Nanobody against ribonuclease HII: a residue-by-residue design review

The starting design is a nanobody, a single antibody domain of 116 residues, aimed at ribonuclease HII from an unclassified Candidatus Saccharibacteria. This enzyme family cuts the RNA strand of RNA–DNA hybrids. The shifts in binding described here are computed predictions, as are the structures; nothing has been measured, and whether any of these designs really binds is unknown.

Target sequence: MILGIDEVGRGPWAGPLVVGAVVLPDGHTLEGLTDSKKLSAKKRVLLDDQIRKEALGWGLGWVHADELDQIGLSAALRLATIRAVEAVKAPYHEIVIDGTINFLKETSKGQYVTTMPKADFLVPAVSAASIIAKVARDTFMEEQDAIYPGYGFGSHVGYGTAQHQKALEVHGVTKLHRKSFAPIAKLLGGSSPQAPKSH

Starting nanobody sequence: QVQLVESGGGLVQPRGSLRLSCAASGFTSSIDAISWYRQAPGKEREMVSTILMKISFTNYSDSVKGRFTISRDNAKNTVYLHMNSLKPEDTAVYYCNAVLEDDEPWGQGTQVTVSS

Predicted structure:
């Protein structure tokens, strides 16, 4: 059995980094497991519910903007991954992390990790991890729309869009913003932000 | 240059069997995964099966589970797709794809036709 791992929210200027971890049974009936960003929001929520019911185990690891600023993005990715893995109670013998970086390398589980580009498409457990992380993060950012009106968090979910940049000019930096990220740091120092991140 | 060469396609009757081969050569880094895709006329290319090269794991699309089996022969750098209980809807060009750290080469494809 494989523990699938994927992160969501590495690039946004605001909001948490979230890592999903999922173990699926061999006989799972989940259909349409694909890259979570290719699914409609409605279909993604339906799949999230099914994953939580059919998975042998699942976990989410959160690192919020303030903690991310204190430890840096690289350490935040490792910490969120550890937190997600620790929440999984189901047995597994192999770990697959989407991408090229072993975020568990310095842990006792690091030797069981295979990193793989496109794992969120090729490996069902990684696809499931991507979906639950995406739904959880998007739901959190939608809730922030009510707390921080005028930023568009329910739409851009913290990414550096034109709408987000305009809102920062009008309303300023919030507690939700990643102050260590160049675009935000420049606003705090009175300089323009650097290149935005997407994909 | 990484090259993938498919073979083994052809015309087969319904409920028949075929074995496709994907021979890999010319790679300078390790291959993470080899997958079979298929594309029927007027349809999008879809994943059929994947085999991971570094751990023991295979995956199948729902449409082929229980009928197709993917396997490998590391000595020959070849991946096989064993297709059983073939249906007319399996008619397509079958492509081999490899995932490496910095490349994702495709083969030229091999035609499978299941007569109705």
């Amino acid at each position: 059995m494989i523990l699938g791992i994927d992160e969501v929210g590495r690039g946004p200027w605001a909001g948490p980094l979230v890592v999903g971890a999922v173990v699926l049974p061999d006989g799972h009936t989940l259909e349409g497991l694909t890259d979570s960003k290719k699914l409609s929001a409605k279909k993604r929520v339906l799949l999230d519910d099914q994953i939580r019911k059919e998975a042998l185990g699942w976990g989410l690891g959160w690192v919020h903007a303030d903690e991310l600023d204190q430890i840096g993005l690289s350490a935040a990715l490792r910490l969120a991954t550890i937190r997600a893995v620790e929440a999984v109670k189901a047995p597994y013998h192999e770990i697959v992390i989407d991408g090229t970086i072993n975020f568990l390398k310095e842990t006792s589980k690091g030797q069981y990790v295979t990193t793989m580009p496109k794992a969120d498409f090729l490996v069902p457990a990684v696809s499931a991890a991507s979906i639950i992380a995406k739904v959880a993060r998007d739901t959190f950012m939608e809730e922030q729309d009510a707390i921080y009106p005028g930023y568009g968090f329910g739409s851009h979910v913290g990414y550096g869009t034109a709408q987000h940049q305009k809102a920062l000019e009008v309303h300023g930096v919030t507690k939700l913003h990643r102050k260590s990220f160049a675009p935000i740091a420049k606003l705090l120092g009175g300089s323009s932000p650097q290149a935005p991140k997407s994909h | 240059q990484v090259q993938l060469v498919e073979s083994g396609g052809g015309l087969v009757q319904p409920r028949g069997s075929l074995r496709l081969s994907c021979a890999a050569s010319g790679f300078t880094s390790s291959i993470d995964a080899i997958s079979w895709y298929r594309q029927a006329p007027g349809k999008e290319r879809e994943m059929v099966s994947t085999i991971l090269m570094k751990i023991s794991f295979t995956n199948y699309s729902d449409s082929v589970k229980g009928r197709f089996t993917i396997s490998r022969d590391n000595a020959k750098n070849t991946v096989y797709l064993h297709m059983n209980s073939l249906k007319p809807e399996d008619t397509a060009v079958y492509y081999c794809n490899a995932v490496l750290e910095d490349d994702e080469p495709w083969g030229q494809g091999t035609q499978v036709t299941v007569s109705s």

Residues are numbered sequentially along each chain as shown, not by an antibody numbering scheme. In the modelled complex, the second binding loop (CDR2) covers much of a mostly greasy surface. The binder's Phe57 lies against the target's Ile2, Val123 and Pro124, Leu52 against Met116 and Val123, Thr50 against Leu122, and Ile55 against Glu94. Asn59 touches Pro124 and hydrogen-bonds to the backbone of Leu122. From the framework, Tyr37 and Met47 rest on the target's Phe121. In CDR3, Val99 meets Pro117, Glu101 meets Thr100, and Glu104 forms a salt bridge with Lys118. One awkward spot is the binder's Asp62, which sits close to the target's Glu31, a like charge. This design is the first baseline.

The first mutant pairs aspartate 32 to glutamine, in CDR1, with phenylalanine 57 to proline, in CDR2. On the target, the pair is a probable impairment, and a large one, so the baseline stays. Asp32 makes only slight contact with the target's Thr115, Met116 and Pro117, whereas Phe57 covers Ile2, Val123 and Pro124. The model no longer places the mutant reliably, so there are no new contacts to read. Proline lacks the aromatic ring that covers the greasy patch, which may contribute, but the two mutations cannot be separated.

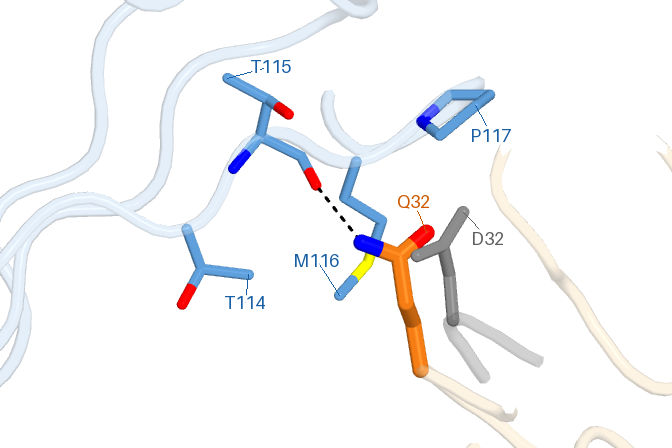
Aspartate 32 to glutamine, with the old side chain in gray, the new one in orange, and the target's Thr114, Thr115, Met116 and Pro117 in blue. These views use one predicted model apiece and draw its polar contacts as dashes; the text follows the consensus of the predictions, so the two can differ.

The next mutant carries serine 35 to threonine, in CDR1, and phenylalanine 57 to leucine. Status of the pair: predicted affinity is much diminished versus the baseline, which is kept. Ser35 only grazes the target's Leu122, while Phe57 has its full set of greasy neighbors. The mutant's placement is again too uncertain to interpret. Leucine is greasy but smaller than phenylalanine and not aromatic, so it may cover the patch less well; threonine's part is unknown.

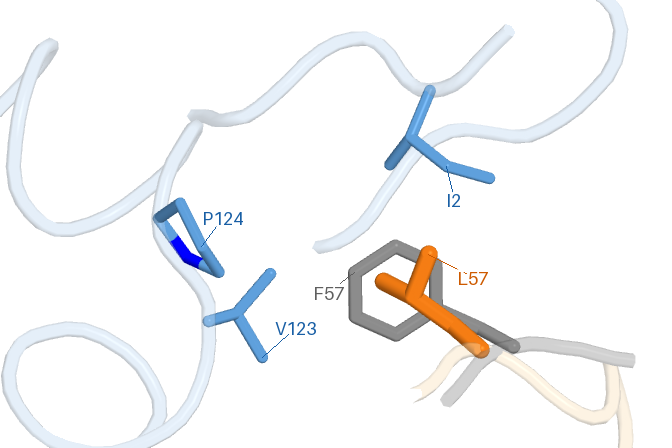
Phenylalanine 57 to leucine, beside the target's Ile2, Val123 and Pro124.

Threonine 50 to tryptophan and phenylalanine 57 to methionine, both in CDR2, come together in the next mutant. Following these mutations, the binder–target complex shows much impaired predicted binding, and the baseline holds. Thr50 is a small side chain resting on the target's Leu122, and Phe57 is the same aromatic anchor as before. The model gives no dependable arrangement for the replacements. Tryptophan is far bulkier than threonine and may not fit where Thr50 sits, though the loss of the phenylalanine ring could matter as much.

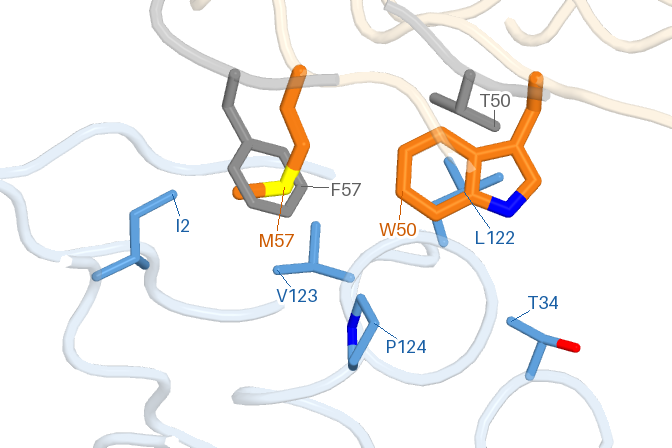
Threonine 50 to tryptophan and phenylalanine 57 to methionine, with the target's Ile2, Thr34, Leu122, Val123 and Pro124.

Two more CDR2 positions change in the next mutant: leucine 52 to glutamate and isoleucine 55 to valine. The short version for this pair is likely much worse binding, and the baseline is unchanged. Leu52 lies on the target's Met116 and Val123, and Ile55 on Glu94. No trustworthy interface is predicted for the mutant. A plausible reason is that glutamate puts a negative charge against two greasy side chains; valine is a milder change, but its share is not isolated.

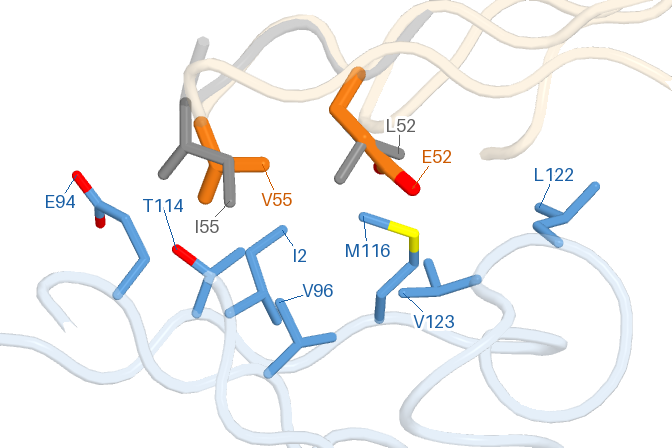
Leucine 52 to glutamate and isoleucine 55 to valine, laid onto the earlier design's pose, with the target's Ile2, Glu94, Val96, Thr114, Met116, Leu122 and Val123.

Aspartate 32 to lysine is combined with serine 56 to asparagine, in CDR2. Predicted binding by this variant far surpasses that of the baseline, so it becomes the new baseline. Where Asp32 made only slight contact, Lys32 hydrogen-bonds to the target's Thr115, both to its backbone and to the residue itself, and rests on Met116. The neighboring Ala33 also gains contact with Met116. Residue 56 has no steady target contact before or after. The longer lysine's added contacts may account for the gain, though the asparagine came with it and cannot be ruled out as a contributor.

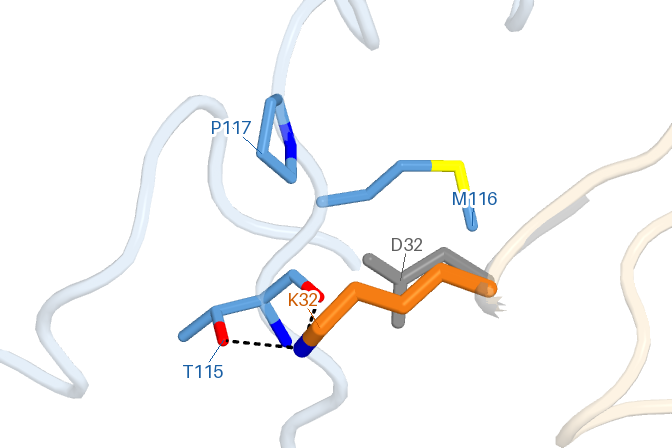
Aspartate 32 to lysine, beside the target's Thr115, Met116 and Pro117.

Lysine 32 to leucine and isoleucine 55 to arginine follow. Carrying these mutations, the binder is predicted to bind far worse than the baseline, which stays in place. Lys32 holds Thr115 and Met116 in the baseline, and Ile55 sits on the target's Glu94. The mutant has no reliably modelled pose. Leucine cannot form the side-chain hydrogen bonds that lysine made, which may hurt. Arginine might have been expected to suit the negative Glu94, but any such benefit does not show in the combined result.

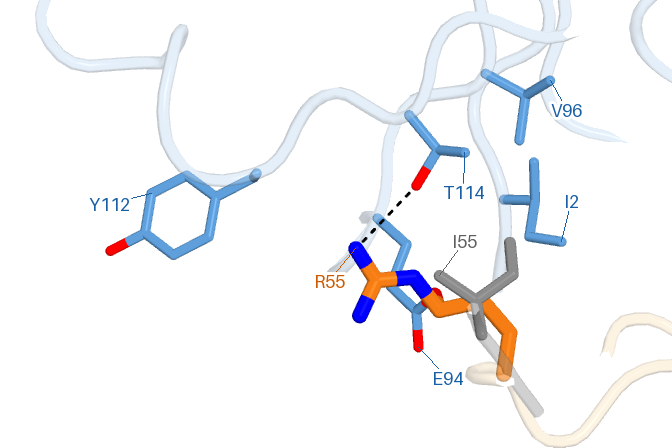
Isoleucine 55 to arginine, beside the target's Ile2, Glu94, Val96, Tyr112 and Thr114.

The next mutant joins serine 35 to histidine, in CDR1, with asparagine 97 to histidine, in CDR3. On the target, this is a probable impairment, again a large one, and the baseline remains. Neither original residue does much at the interface: Ser35 only brushes Leu122, and Asn97 has no steady target contact. The mutant's pose cannot be trusted. Histidine is larger than either residue it replaces and may disturb the surroundings, but the contacts do not show which mutation is responsible.

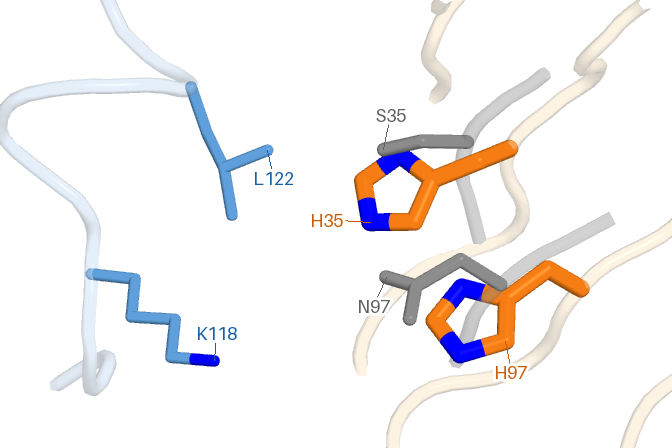
Serine 35 to histidine and asparagine 97 to histidine, with the target's Lys118 and Leu122.

Serine 35 to alanine is paired with valine 99 to isoleucine, in CDR3. Status of the pair: predicted affinity is plainly diminished versus the baseline, though not drastically, and the baseline stands. Ala35 keeps the same faint contact with the target's Leu122. Ile99 keeps Val99's contact with Pro117 and adds one with Leu122. On contacts alone this looks like a small gain, so they do not explain the predicted loss.

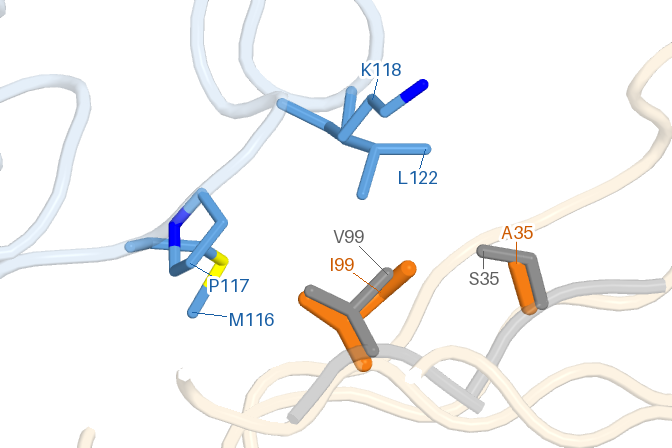
Serine 35 to alanine and valine 99 to isoleucine, with the target's Met116, Pro117, Lys118 and Leu122.

Next come lysine 32 to tyrosine and, in CDR3, aspartate 103 to glutamate. Following these mutations, the binder–target complex shows impaired predicted binding, a plain loss that leaves the baseline in place. Tyr32 lies against the target's Thr115, Met116 and Pro117 but makes neither of lysine's hydrogen bonds. Residue 103 has no steady contact either way. Elsewhere, Ala33 loses Met116, Met47 loses Phe121, and Asn59 loses its hydrogen bond to the Leu122 backbone. The bulky aromatic ring may shift the binder slightly, which would fit these scattered losses.

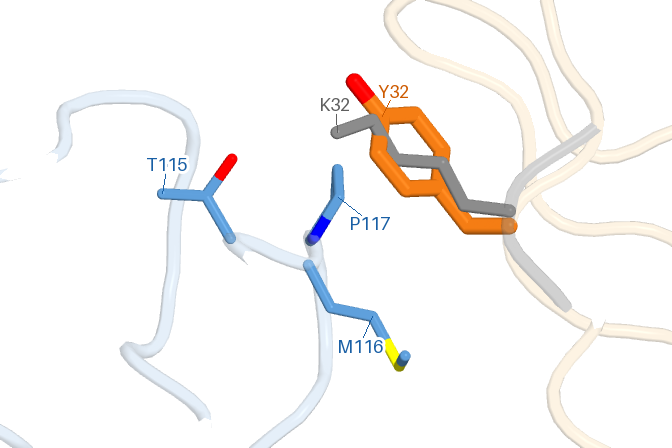
Lysine 32 to tyrosine, beside the target's Thr115, Met116 and Pro117.

Lysine 32 to asparagine is tried with glutamate 101 to asparagine, in CDR3. The short version is likely better binding, a plain gain, and this mutant becomes the new baseline. Asn32 gives up both hydrogen bonds to the target's Thr115 but still rests on Met116. Asn101 stays against Thr100, as Glu101 did. The pair removes one positive and one negative charge while leaving both residues polar, which may suit this part of the surface. It also suggests that the Thr115 hydrogen bonds are not essential, although the mutations' effects cannot be divided.

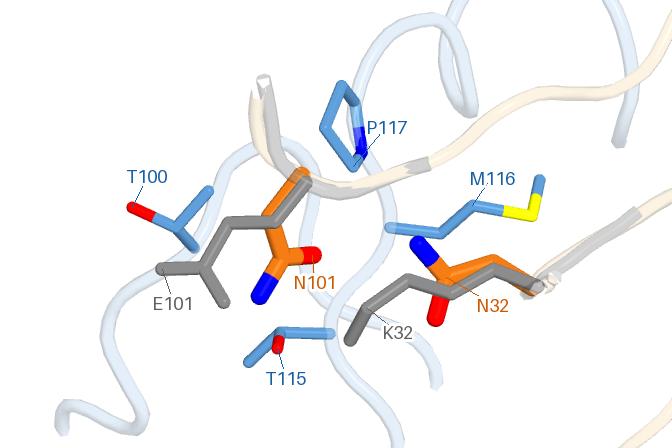
Lysine 32 to asparagine and glutamate 101 to asparagine, with the target's Thr100, Thr115, Met116 and Pro117.

Phenylalanine 57 to tryptophan and asparagine 101 to leucine make the next mutant. Predicted binding by this variant trails that of the baseline by a wide margin, so the baseline is retained. Trp57 still touches the target's Ile2, Val123 and Pro124, and Leu101 still touches Thr100. The losses are elsewhere: the baseline's hydrogen bonds from Tyr37 to Lys118 and from Asn59 to the Leu122 backbone both vanish. Tryptophan's extra size may push neighboring residues out of place, even though it is aromatic and greasy.

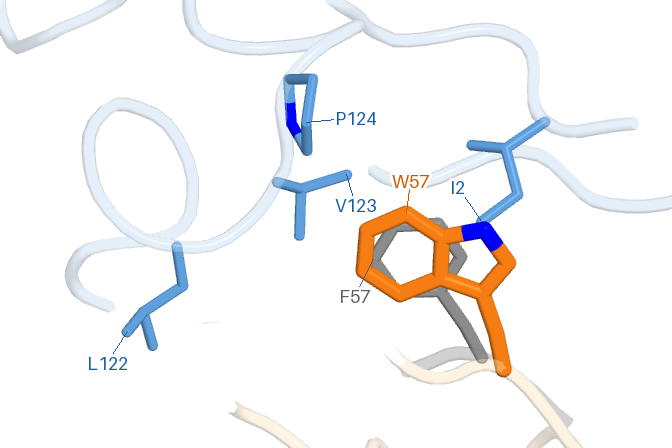
Phenylalanine 57 to tryptophan, beside the target's Ile2, Leu122, Val123 and Pro124.

Leucine 52 to glycine and asparagine 59 to tyrosine, both in CDR2, are tested together. Carrying them, the binder is predicted to bind far worse than the baseline, which does not change. Leu52 covers the target's Met116 and Val123; Asn59 touches Pro124 and hydrogen-bonds to the backbone of Leu122. The model finds no dependable placement for the mutant. Glycine has no side chain to cover the greasy pair, a likely cost, but tyrosine's effect is not separable.

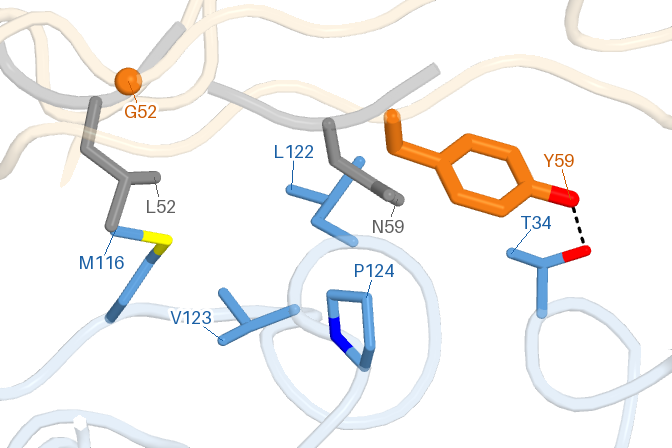
Leucine 52 to glycine and asparagine 59 to tyrosine, with the target's Thr34, Met116, Leu122, Val123 and Pro124.

Asparagine 32 to lysine now comes with asparagine 59 to methionine. On the target, this is a probable impairment, and a large one; the baseline holds. Lys32 regains its hydrogen bonds to Thr115 and keeps Met116. Met59 still touches Pro124 but loses the hydrogen bond to the Leu122 backbone, which methionine's greasy side chain is poorly suited to replace. Phe57 also loses Val123 and Pro124. The damage around CDR2 may outweigh what Lys32 regains, though the mutations were not tested apart.

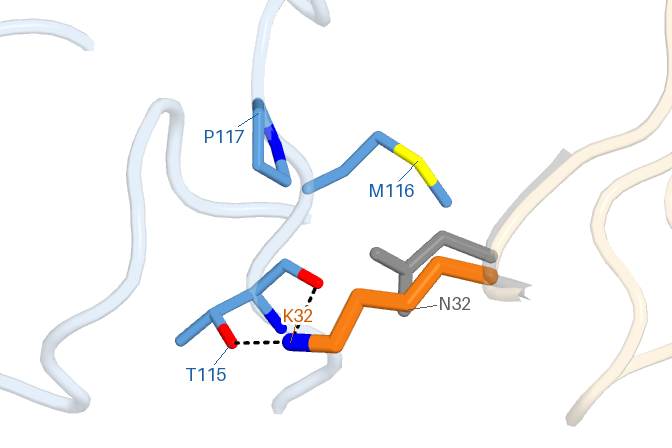
Asparagine 32 to lysine, beside the target's Thr115, Met116 and Pro117.

Isoleucine 55 to phenylalanine is joined by asparagine 101 to tyrosine. Status of the pair: predicted affinity is greatly diminished versus the baseline, which is kept. Yet the contacts multiply. Phe55 reaches the target's Ile2, Glu94, Val96 and Thr114, and Tyr101 touches Thr100, Thr115 and Pro117 while hydrogen-bonding to Thr115. The binder's Asp62 also moves against Glu31, another negative charge, and Tyr37 loses its bond to Lys118. Those two changes are unfavorable, but whether they explain so large a drop is unclear.

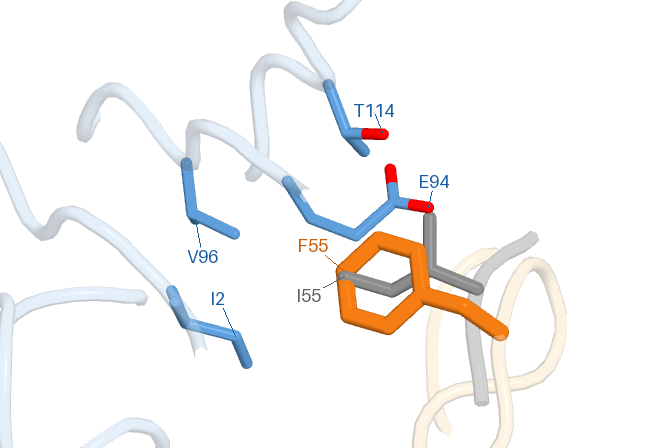
Isoleucine 55 to phenylalanine, beside the target's Ile2, Glu94, Val96 and Thr114.

The next mutant has phenylalanine 57 to tyrosine and asparagine 101 to lysine. Following these mutations, the binder–target complex shows much impaired predicted binding, and the baseline remains. Tyr57 keeps the target's Ile2 and Val123 but loses Pro124, while Lys101 stays on Thr100. Tyrosine keeps the aromatic ring but adds a polar hydroxyl, which may be unwelcome in this greasy patch. The positive charge at 101 is an equally untested suspect.

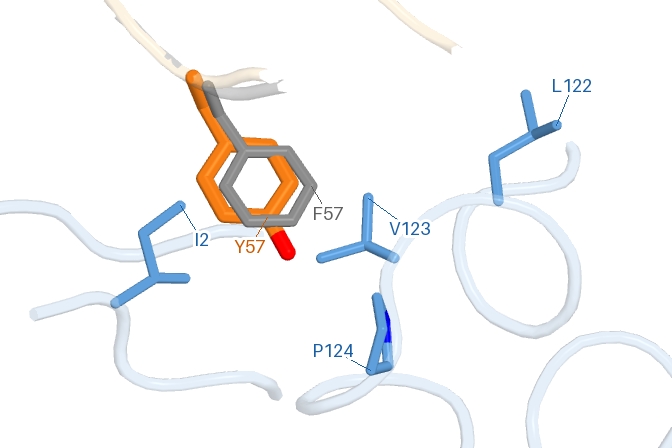
Phenylalanine 57 to tyrosine, beside the target's Ile2, Leu122, Val123 and Pro124.

Leucine 100 to glycine and asparagine 101 to glutamate, neighbors in CDR3, change together. The short version is likely much worse binding, and the baseline is not replaced. Position 100 only skims the target's Pro117 with either residue. Glu101 loses the contact with Thr100, and Tyr37 loses its hydrogen bond to Lys118. Glycine may also make this stretch of the loop more flexible, so the loss cannot be assigned to glutamate alone.

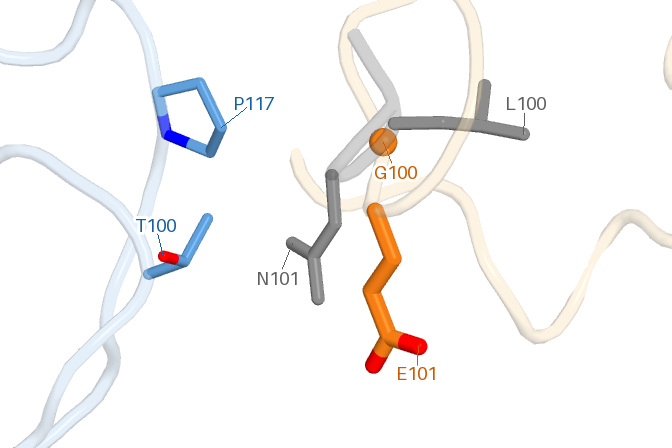
Leucine 100 to glycine and asparagine 101 to glutamate, with the target's Thr100 and Pro117.

The best design overall is therefore the mutant that brought in Asn32 and Asn101, which also carries Asn56 from the earlier gain. It differs from the start at those three positions and is predicted to bind far better.

Final nanobody sequence: QVQLVESGGGLVQPRGSLRLSCAASGFTSSINAISWYRQAPGKEREMVSTILMKINFTNYSDSVKGRFTISRDNAKNTVYLHMNSLKPEDTAVYYCNAVLNDDEPWGQGTQVTVSS

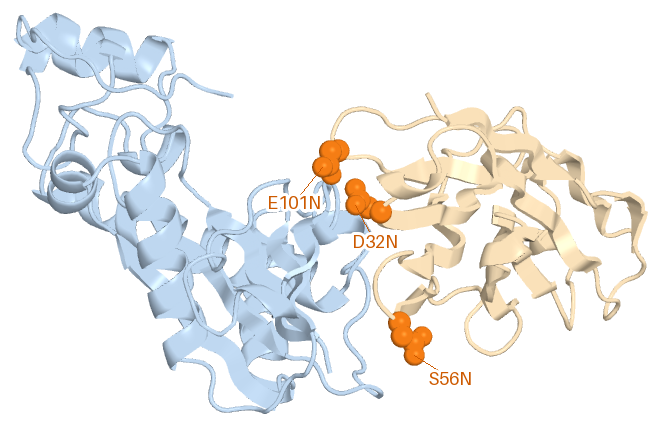
The whole final complex, with the target in pale blue, the binder in pale orange, and the side chains that differ from the start as orange spheres.

What this target seems to want is a greasy CDR2 framed by polar residues. The predictions favor phenylalanine at 57, against Ile2, Val123 and Pro124: proline, leucine, methionine, tryptophan and tyrosine all came with large losses, though always alongside another mutation. They favor leucine at 52, over Met116 and Val123, rather than glutamate or glycine, and isoleucine at 55 rather than valine, arginine or phenylalanine. Asparagine at 59 is worth keeping for its hydrogen bond to the Leu122 backbone, and a small residue at 50 looks safer than tryptophan.

At 32, a polar side chain that rests on Met116 is favored. Lysine and then asparagine each arrived with a predicted gain, while leucine and tyrosine came with losses. At 101, asparagine beside Thr100 is the best choice seen, but its effect was never isolated. In the framework and CDR3, the predictions favor keeping Tyr37 and Glu104, which both engage Lys118, and Val99 against Pro117. Serine 35 is best left alone, since no replacement there came with a gain.

The main things to avoid are charge on the greasy patch, extra bulk in CDR2 and judging a mutation by its number of contacts, since one of the most contact-rich mutants was predicted to bind far worse. Nearly every lesson here rests on paired mutations, so single changes at 32, 57 and 101 would be the most informative next tests.